Reading a nanobody interface with 4a-hydroxytetrahydrobiopterin dehydratase

A phenylalanine projects from a helix of the target, 4a-hydroxytetrahydrobiopterin dehydratase from Alphaproteobacteria, amid a nonpolar patch edged with charges. The binder facing it is a 125-residue nanobody. All structures and binding outcomes here come from computation, and none is measured.

Target sequence: MLQQLAGWSFVEGEKIIERRYRFPDFAAALAFVNQVGALAESEGHHPDFSFGWGYVTLSLHTHSIGGLHENDFILAARIDALNASR

Starting nanobody: QVQLVESGGGSVQAGGSLRLSCAASGRTDSIGLMAWFRQAPGKERENVAVILLSSGLTYYAESVKGRFTISRDNAKNTVYLQMNSLKPEDTAVYYCAAFDVTRKPPSPRSGFAYWGQGTQVTVSS

Computed backbone of the complex, before any changes:
């Protein structure tokens, strides 16, 4: 299995964008969830999380319109930068 | 600093096509997202299309979906908006915008940090 999957992809008929992440253990996954959560809180826009041992799945959409908005893409770009800053 | 320069605007008959270009220069390595916005007289500026540079995923406003295509030149820091099947209601000033992922916006309304000066698109019936 790949350590990182492909980037963001459409799901639910283009109403959601989703990205999957792999990690070595639960602690690394939880740390990433907390990092993304803090970013989301500062932006006022929040993903849905699904995570466990070695994985996190982030799903973005805009609840008030039941679909995607540019703010979902803005948050996706900021999340991508968390992995690029080394 | 990033500078954005739009080109390709003009006048066209309804049903016609135009291709807008947005050339980005300066320190572009932290730009994660490029977008096109438009503003018709007396209306608020609205998002038309977005491209997420990391994955190439695109977003379109419902009013242009199926008619407009945003794309990127991998080598030139240039983003395009191909506009097909143009309608009079597409008449507006079109703006290119860039999102710097390393900086927080100065206010909640400042989603994109960098903007071009705009290019006029006029669609006559």
């Amino acid at each position: 299995m790949l350590q990182q999957l492909a980037g963001w992809s459409f799901v639910e008929g283009e109403k959601i964008i989703e990205r999957r992440y792999r990690f070595p253990d639960f602690a690394a996954a939880l740390a990433f969830v907390n990092q993304v959560g803090a970013l989301a809180e500062s932006e006022g826009h929040h993903p849905d999380f699904s995570f466990g041992w070695g994985y996190v799945t982030l799903s973005l959409h805009t609840h008030s319109i039941g679909g995607l908005h540019e703010n979902d893409f803005i948050l996706a770009a900021r999340i991508d930068a968390l992995n690029a800053s080394r | 600093q990033v500078q954005l320069v739009e080109s390709g605007g003009g006048s066209v008959q309804a049903g016609g096509s135009l291709r807008l270009s947005c050339a980005a220069s300066g320190r572009t390595d932290s730009i994660g997202l490029m977008a096109w916005f438009r503003q018709a007289p007396g209306k608020e500026r609205e998002n038309v299309a977005v491209i997420l540079l990391s994955s190439g995923l695109t977003y379109y406003a419902e009013s242009v979906k199926g008619r407009f295509t945003i794309s990127r030149d991998n080598a030139k820091n240039t983003v395009y908006l191909q506009m097909n099947s143009l309608k009079p209601e597409d008449t507006a000033v079109y703006y290119c915008a860039a999102f710097d992922v390393t900086r927080k916006p100065p206010s909640p309304r400042s989603g994109f940090a960098y903007w071009g000066q705009g290019t006029q698109v006029t669609v006559s019936s």

Numbering runs sequentially along each chain and follows no antibody scheme, and that phenylalanine is target Phe73. Every substitution is made in the binder, on the running best, which is initially the starting nanobody.

Tyr59, in the binder's CDR2 loop, rests against target Leu68, His69 and Phe73. What is the predicted effect of Tyr59Trp on binding?

Result: Positive, and Trp59 is carried forward. It keeps those contacts, reaches target Glu70 and hydrogen-bonds to the Leu68 backbone. Binder Asn47 and Arg109 also gain polar contacts with Glu70. The larger ring probably covers this surface more fully.

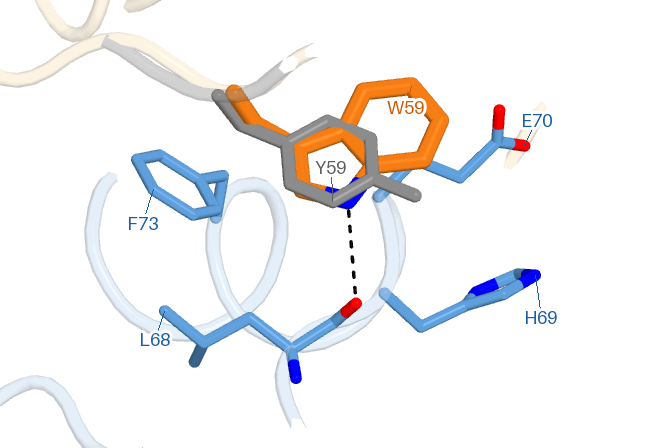
Tyr59Trp is shown with the old side chain gray, the new one orange, and target Leu68, His69, Glu70 and Phe73 blue. Each close-up shows one of several predicted models, with close polar atoms joined by dashes; the text counts only contacts that most of the models share.

Binder Leu57 lies against target Trp8, Ser9, Phe10 and Ile17, while Ala113 in CDR3 has no lasting partner. How do Leu57Met and Ala113His affect the computed favourability of binding?

Result: It goes up, and both are kept. Met57 adds target Phe73 to the old contacts, and binder Lys65 gains a salt bridge with target Glu14. His113 finds no steady partner, so the longer, flexible methionine is the likelier cause, though neither substitution is tested alone.

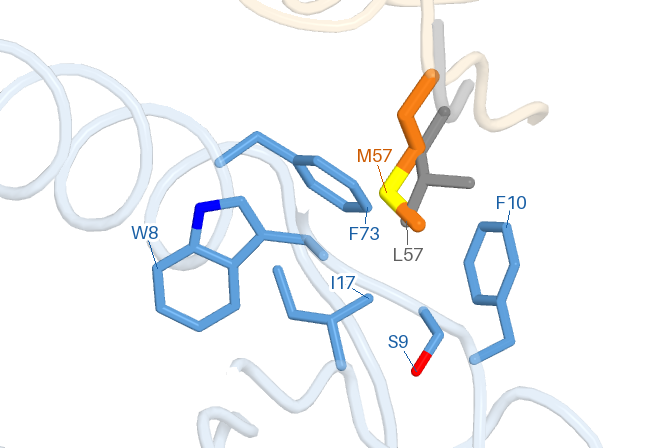
Leu57Met is shown with target Trp8, Ser9, Phe10, Ile17 and Phe73.

Suppose you are considering ordering a mutant with Ser55Gly, Phe99Val, Lys104Pro and Pro105Asp. Ser55 has no stable target contact. In CDR3, Phe99 touches target Ile74 and Arg78, Lys104 grazes Arg78, and Pro105 meets target Glu43. Should it bind better or worse than the running best?

Result: Better; predicted binding improves, and all four are carried forward. Asp105 forms a salt bridge with Arg78, which may outweigh its closeness to the negative Glu43. Val99 retains only Ile74, while binder Val101 now packs against Arg78. No single substitution can take the credit.

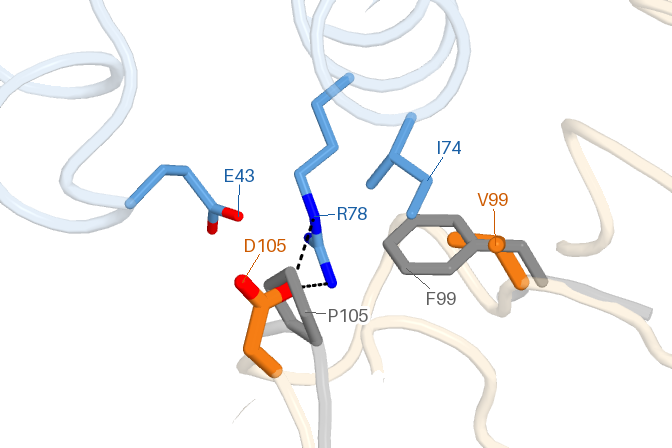
Pro105Asp and Phe99Val are shown with target Glu43, Ile74 and Arg78.

In CDR3, Arg109 now has no steady partner, and Phe112 leans on target Ile74. Judge Arg109Ile with Phe112Tyr: does predicted binding drop?

Result: Yes, it drops sharply. Tyr112 keeps Ile74 and hydrogen-bonds to target Glu70, but binder Trp59 loses target Phe10 and His69. The new bond may come at the expense of packing elsewhere, although removing Arg109 could also matter.

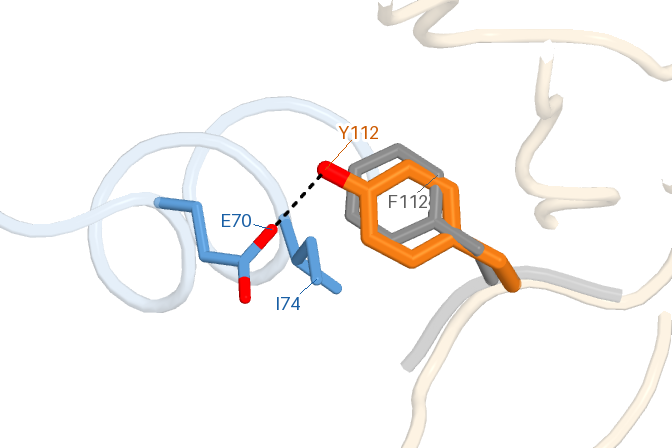
Phe112Tyr is shown with target Glu70 and Ile74.

Gly111 in CDR3 only brushes target Ile74. How does Gly111Leu alter the way the binder recognises the target?

Result: Predicted recognition worsens. Leu111 does pack against Ile74, so the contacts do not explain the loss. Perhaps the loop needs glycine's small size or backbone freedom.

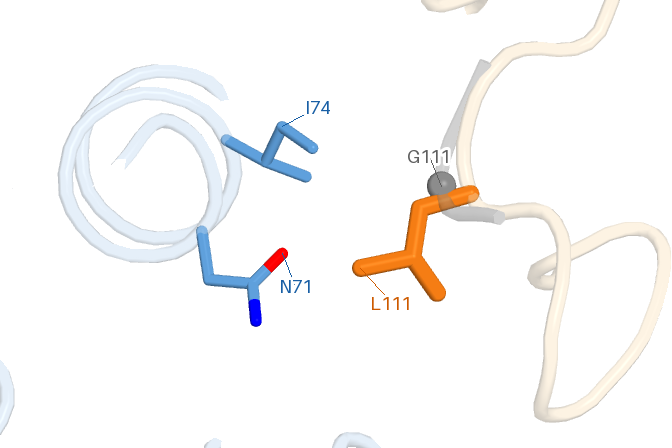
Gly111Leu is shown with target Asn71 and Ile74.

Leu33 in CDR1 sits on target Phe73 and Ile74, and binder Pro104 skims target Arg78. What is the predicted effect of Leu33Ser with Pro104His?

Result: Strongly negative. Ser33 merely grazes target Ala77, and His104 has no lasting contact. Binder Met57 also loses Phe73, and Trp59 loses target His69. Stripping nonpolar cover from the helix is a plausible cause, though it is not isolated.

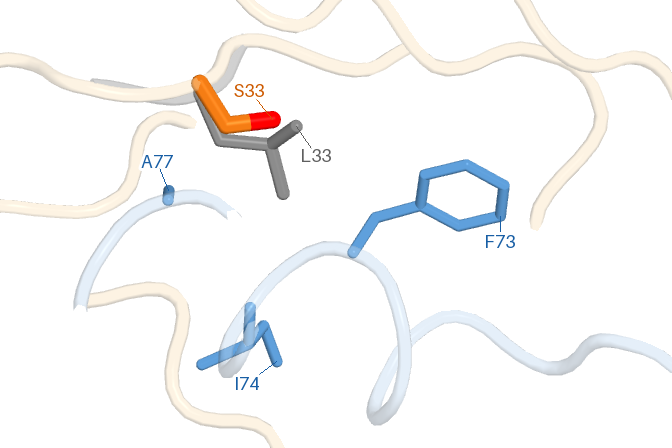
Leu33Ser is shown with target Phe73, Ile74 and Ala77.

Binder Gly111 and His113 make glancing contact with target Ile74 and Arg78, respectively. How is the computed favourability of binding affected by pairing Gly111Leu with His113Gln?

Result: It goes down. Leu111 presses on target Asn71 and Ile74, while Gln113 stays at the fringe of Arg78. The outcome resembles that of Gly111Leu alone, suggesting that glutamine does little to offset it.

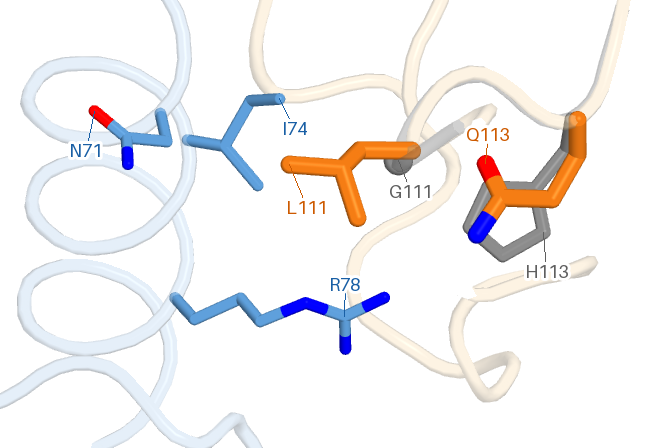
Gly111Leu and His113Gln are shown with target Asn71, Ile74 and Arg78.

Another mutant you might order combines Met57Phe, Val99Ala, Asp100Tyr and Phe112Tyr. Met57 spans the target's Trp8 region and Phe73, Val99 and Phe112 touch target Ile74, and Asp100 just reaches target Arg78. Should it bind better or worse than the running best?

Result: Far worse; predicted binding drops steeply. No reliable placement of the binder emerges, so there are no new contacts to read and no one substitution to blame.

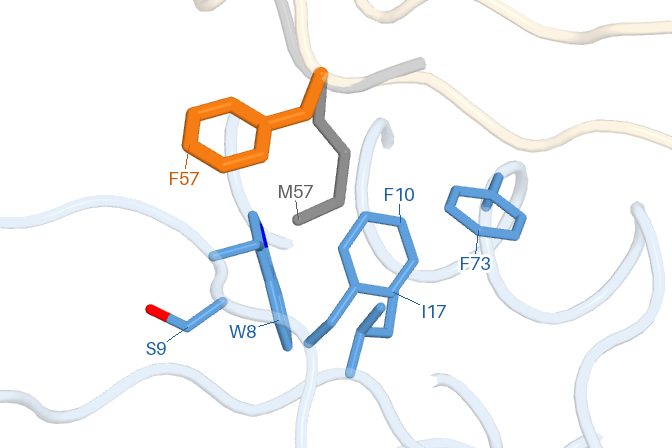
Met57Phe is overlaid on the earlier design's pose, with target Trp8, Ser9, Phe10, Ile17 and Phe73.

Return to binder Gly111 and its light touch on target Ile74. Judge Gly111Phe: does predicted binding drop?

Result: Yes, by a wide margin. Phe111 settles on Ile74, but binder Val99 loses that residue and Trp59 loses target Phe10. Phenylalanine costs more than leucine here, which suggests that added bulk disturbs the existing fit.

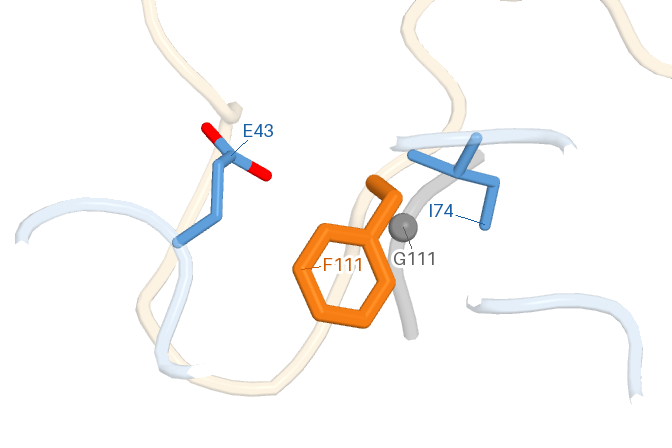
Gly111Phe is shown with target Glu43 and Ile74.

Leu52 in CDR2 nestles among target Trp8, Ala76 and Ala77. How does Leu52Ser alter recognition of the target?

Result: Modelled recognition worsens greatly. Ser52 holds no steady contact, the binder shifts, and its Ser54 stops packing against target Asp80. Serine is probably too small and polar to fill this nonpolar hollow.

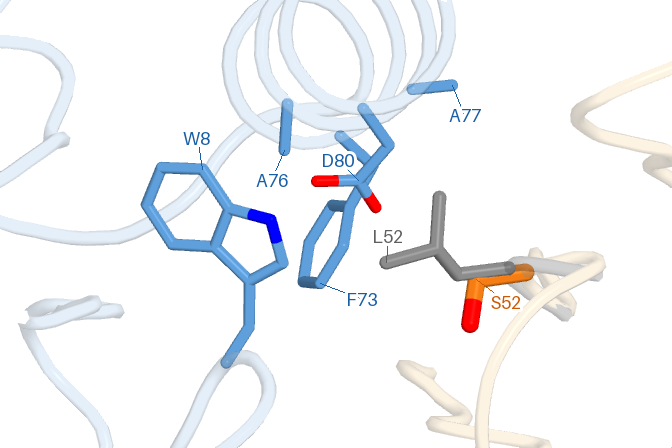
Leu52Ser is shown with target Trp8, Phe73, Ala76, Ala77 and Asp80.

Binder Leu33 covers target Phe73 and Ile74, and Ser54 hydrogen-bonds to target Asp80. Binder Arg103 makes a backbone hydrogen bond with target Arg78, which Pro104 brushes. What is the predicted effect of Leu33Lys, Ser54Gly, Arg103Ile and Pro104Asn together?

Result: Strongly negative. The modelled complex is too uncertain to interpret. Burying a charge at position 33 or removing the Ser54 hydroxyl could each hurt, but these are guesses from chemistry.

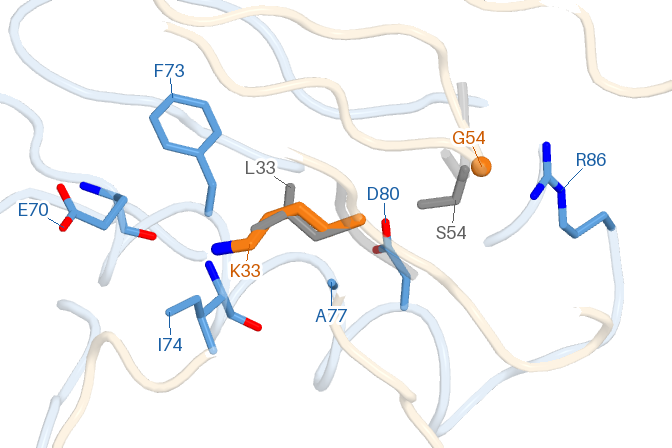
Leu33Lys and Ser54Gly are overlaid on the earlier design's pose, with target Glu70, Phe73, Ile74, Ala77 and Asp80.

Now take Leu52Arg, Thr58Asp, Arg103Lys and Pro104Val. Leu52 occupies the hollow by target Trp8, Thr58 grazes target Phe10, and Arg103 and Pro104 adjoin target Arg78. What happens to the computed favourability of binding?

Result: It falls a long way, with no dependable binding arrangement. Arginine seems ill suited to a nonpolar hollow, but its effect cannot be separated from the others.

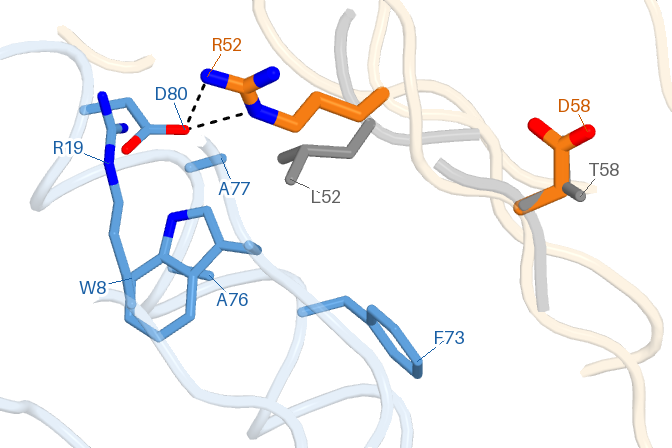
Leu52Arg and Thr58Asp are shown with target Trp8, Arg19, Phe73, Ala76, Ala77 and Asp80.

Gly55 in CDR2 makes no lasting contact with the target. If you order Gly55Asp, should you expect better or worse binding than the running best?

Result: Neither; predicted binding is about the same, and Gly55 stays. Asp55 hydrogen-bonds to the backbone of target Trp8, but that bond may only repay the cost of displacing water.

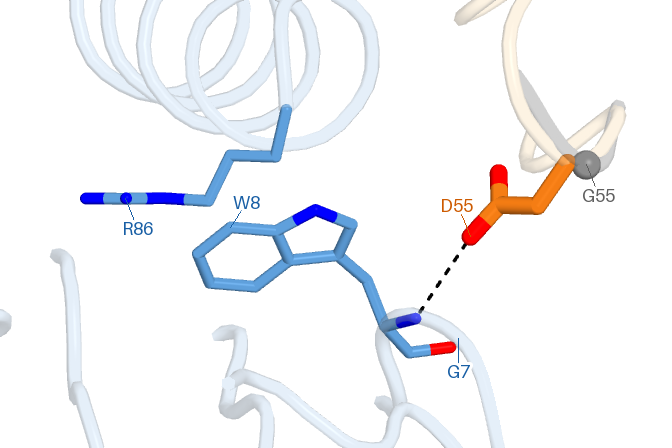
Gly55Asp is shown with target Gly7, Trp8 and Arg86.

Gly32 in CDR1 skims target Ala77, while binder Leu52 contacts target Trp8, Ala76 and Ala77. Judge Gly32Asn with Leu52Tyr: does predicted binding drop?

Result: Yes, heavily, and the binder cannot be placed with confidence. Both substitutions add bulk near Ala77, so crowding is possible, though there are no contacts to confirm it.

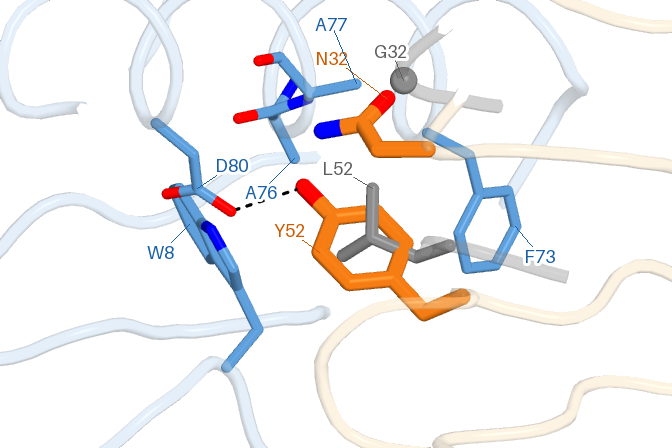
Leu52Tyr and Gly32Asn are shown with target Trp8, Phe73, Ala76, Ala77 and Asp80.

Consider Leu52Asn, Trp59Tyr, Asp105Pro and His113Asn. Leu52 sits by target Trp8, and Trp59 covers target Phe10, Leu68, His69 and Phe73. Asp105 pairs with target Arg78, which His113 lightly touches. How does this mutant alter recognition?

Result: Predicted recognition worsens. Asn52 trades nonpolar packing for a hydrogen bond to target Asp80, while binder Ser54 loses its own. Tyr59 lacks the His69 contact, and the Arg78 salt bridge disappears. Any of these may contribute, and the contacts leave unclear why the decline is milder than with Leu52Ser.

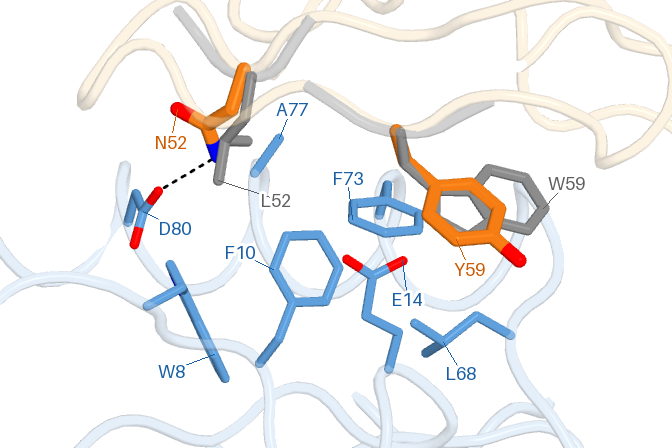
Trp59Tyr and Leu52Asn are shown with target Trp8, Phe10, Leu68, Phe73, Ala77 and Asp80.

Binder Leu52 and Trp59 rest on the patch around target Trp8 and Phe73, while Pro104 and Asp105 face target Arg78. What is the predicted effect of Leu52Arg, Trp59Tyr, Pro104Lys and Asp105Leu?

Result: Strongly negative, with no trustworthy model of the complex. The mutant puts a charge in the hollow and removes the acidic partner of Arg78, either of which could be costly.

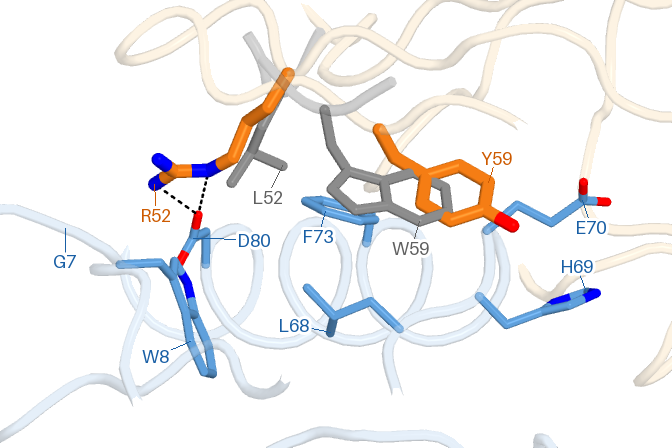
Trp59Tyr and Leu52Arg are shown with target Trp8, Leu68, His69, Glu70, Phe73 and Asp80.

Binder Leu52 touches target Trp8, Ala76 and Ala77, with target Asp80 nearby. How does Leu52Lys affect the computed favourability of binding?

Result: It goes down sharply. Lys52 keeps leucine's contacts and adds a salt bridge with Asp80, yet binder Ser54 loses its hold on Asp80 and Trp59 loses target Phe10. The bridge probably cannot pay for partly burying a charge and unsettling its neighbours.

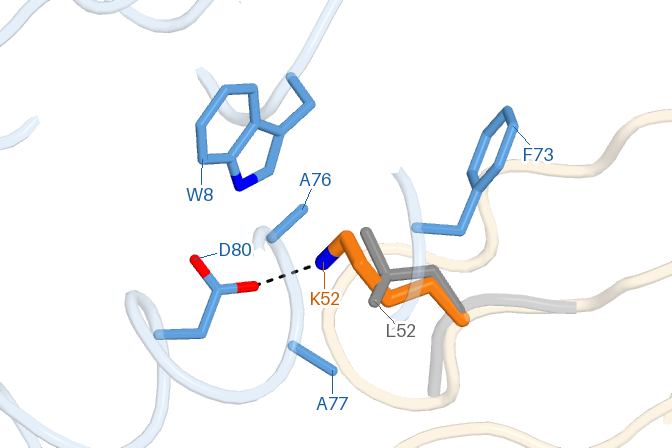
Leu52Lys is shown with target Trp8, Phe73, Ala76, Ala77 and Asp80.

The overall best design carries Ser55Gly, Leu57Met, Tyr59Trp, Phe99Val, Lys104Pro, Pro105Asp and Ala113His. It is predicted to bind far better than the starting nanobody, and its interface is modelled with confidence.

Its sequence: QVQLVESGGGSVQAGGSLRLSCAASGRTDSIGLMAWFRQAPGKERENVAVILLSGGMTWYAESVKGRFTISRDNAKNTVYLQMNSLKPEDTAVYYCAAVDVTRPDPSPRSGFHYWGQGTQVTVSS

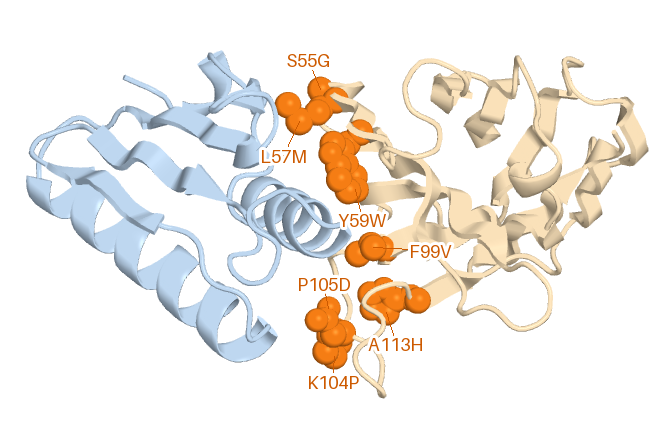
The final complex is shown with the target pale blue, the binder pale orange and the side chains that differ from the start as orange spheres.

So what does this target want? The predictions favour nonpolar cover from target Trp8 across to Phe73 and Ile74. In the binder, that means leucine at 52, tryptophan at 59 and probably methionine at 57 and leucine at 33, with Val99 and Phe112 against target Ile74. The evidence is cleanest at 52 and 59, where single substitutions isolate the effect.

Around that core, the favoured design pairs binder Ser54 with target Asp80, binder Lys65 with target Glu14, and binder Asp105 with target Arg78, which also takes backbone hydrogen bonds from binder Val101 and Arg103.

The predictions disfavour polar or charged side chains at binder position 52, and probably at 33, as well as bulky replacements for Gly111. They also argue against adding a hydrogen bond or salt bridge at the cost of packing already in place.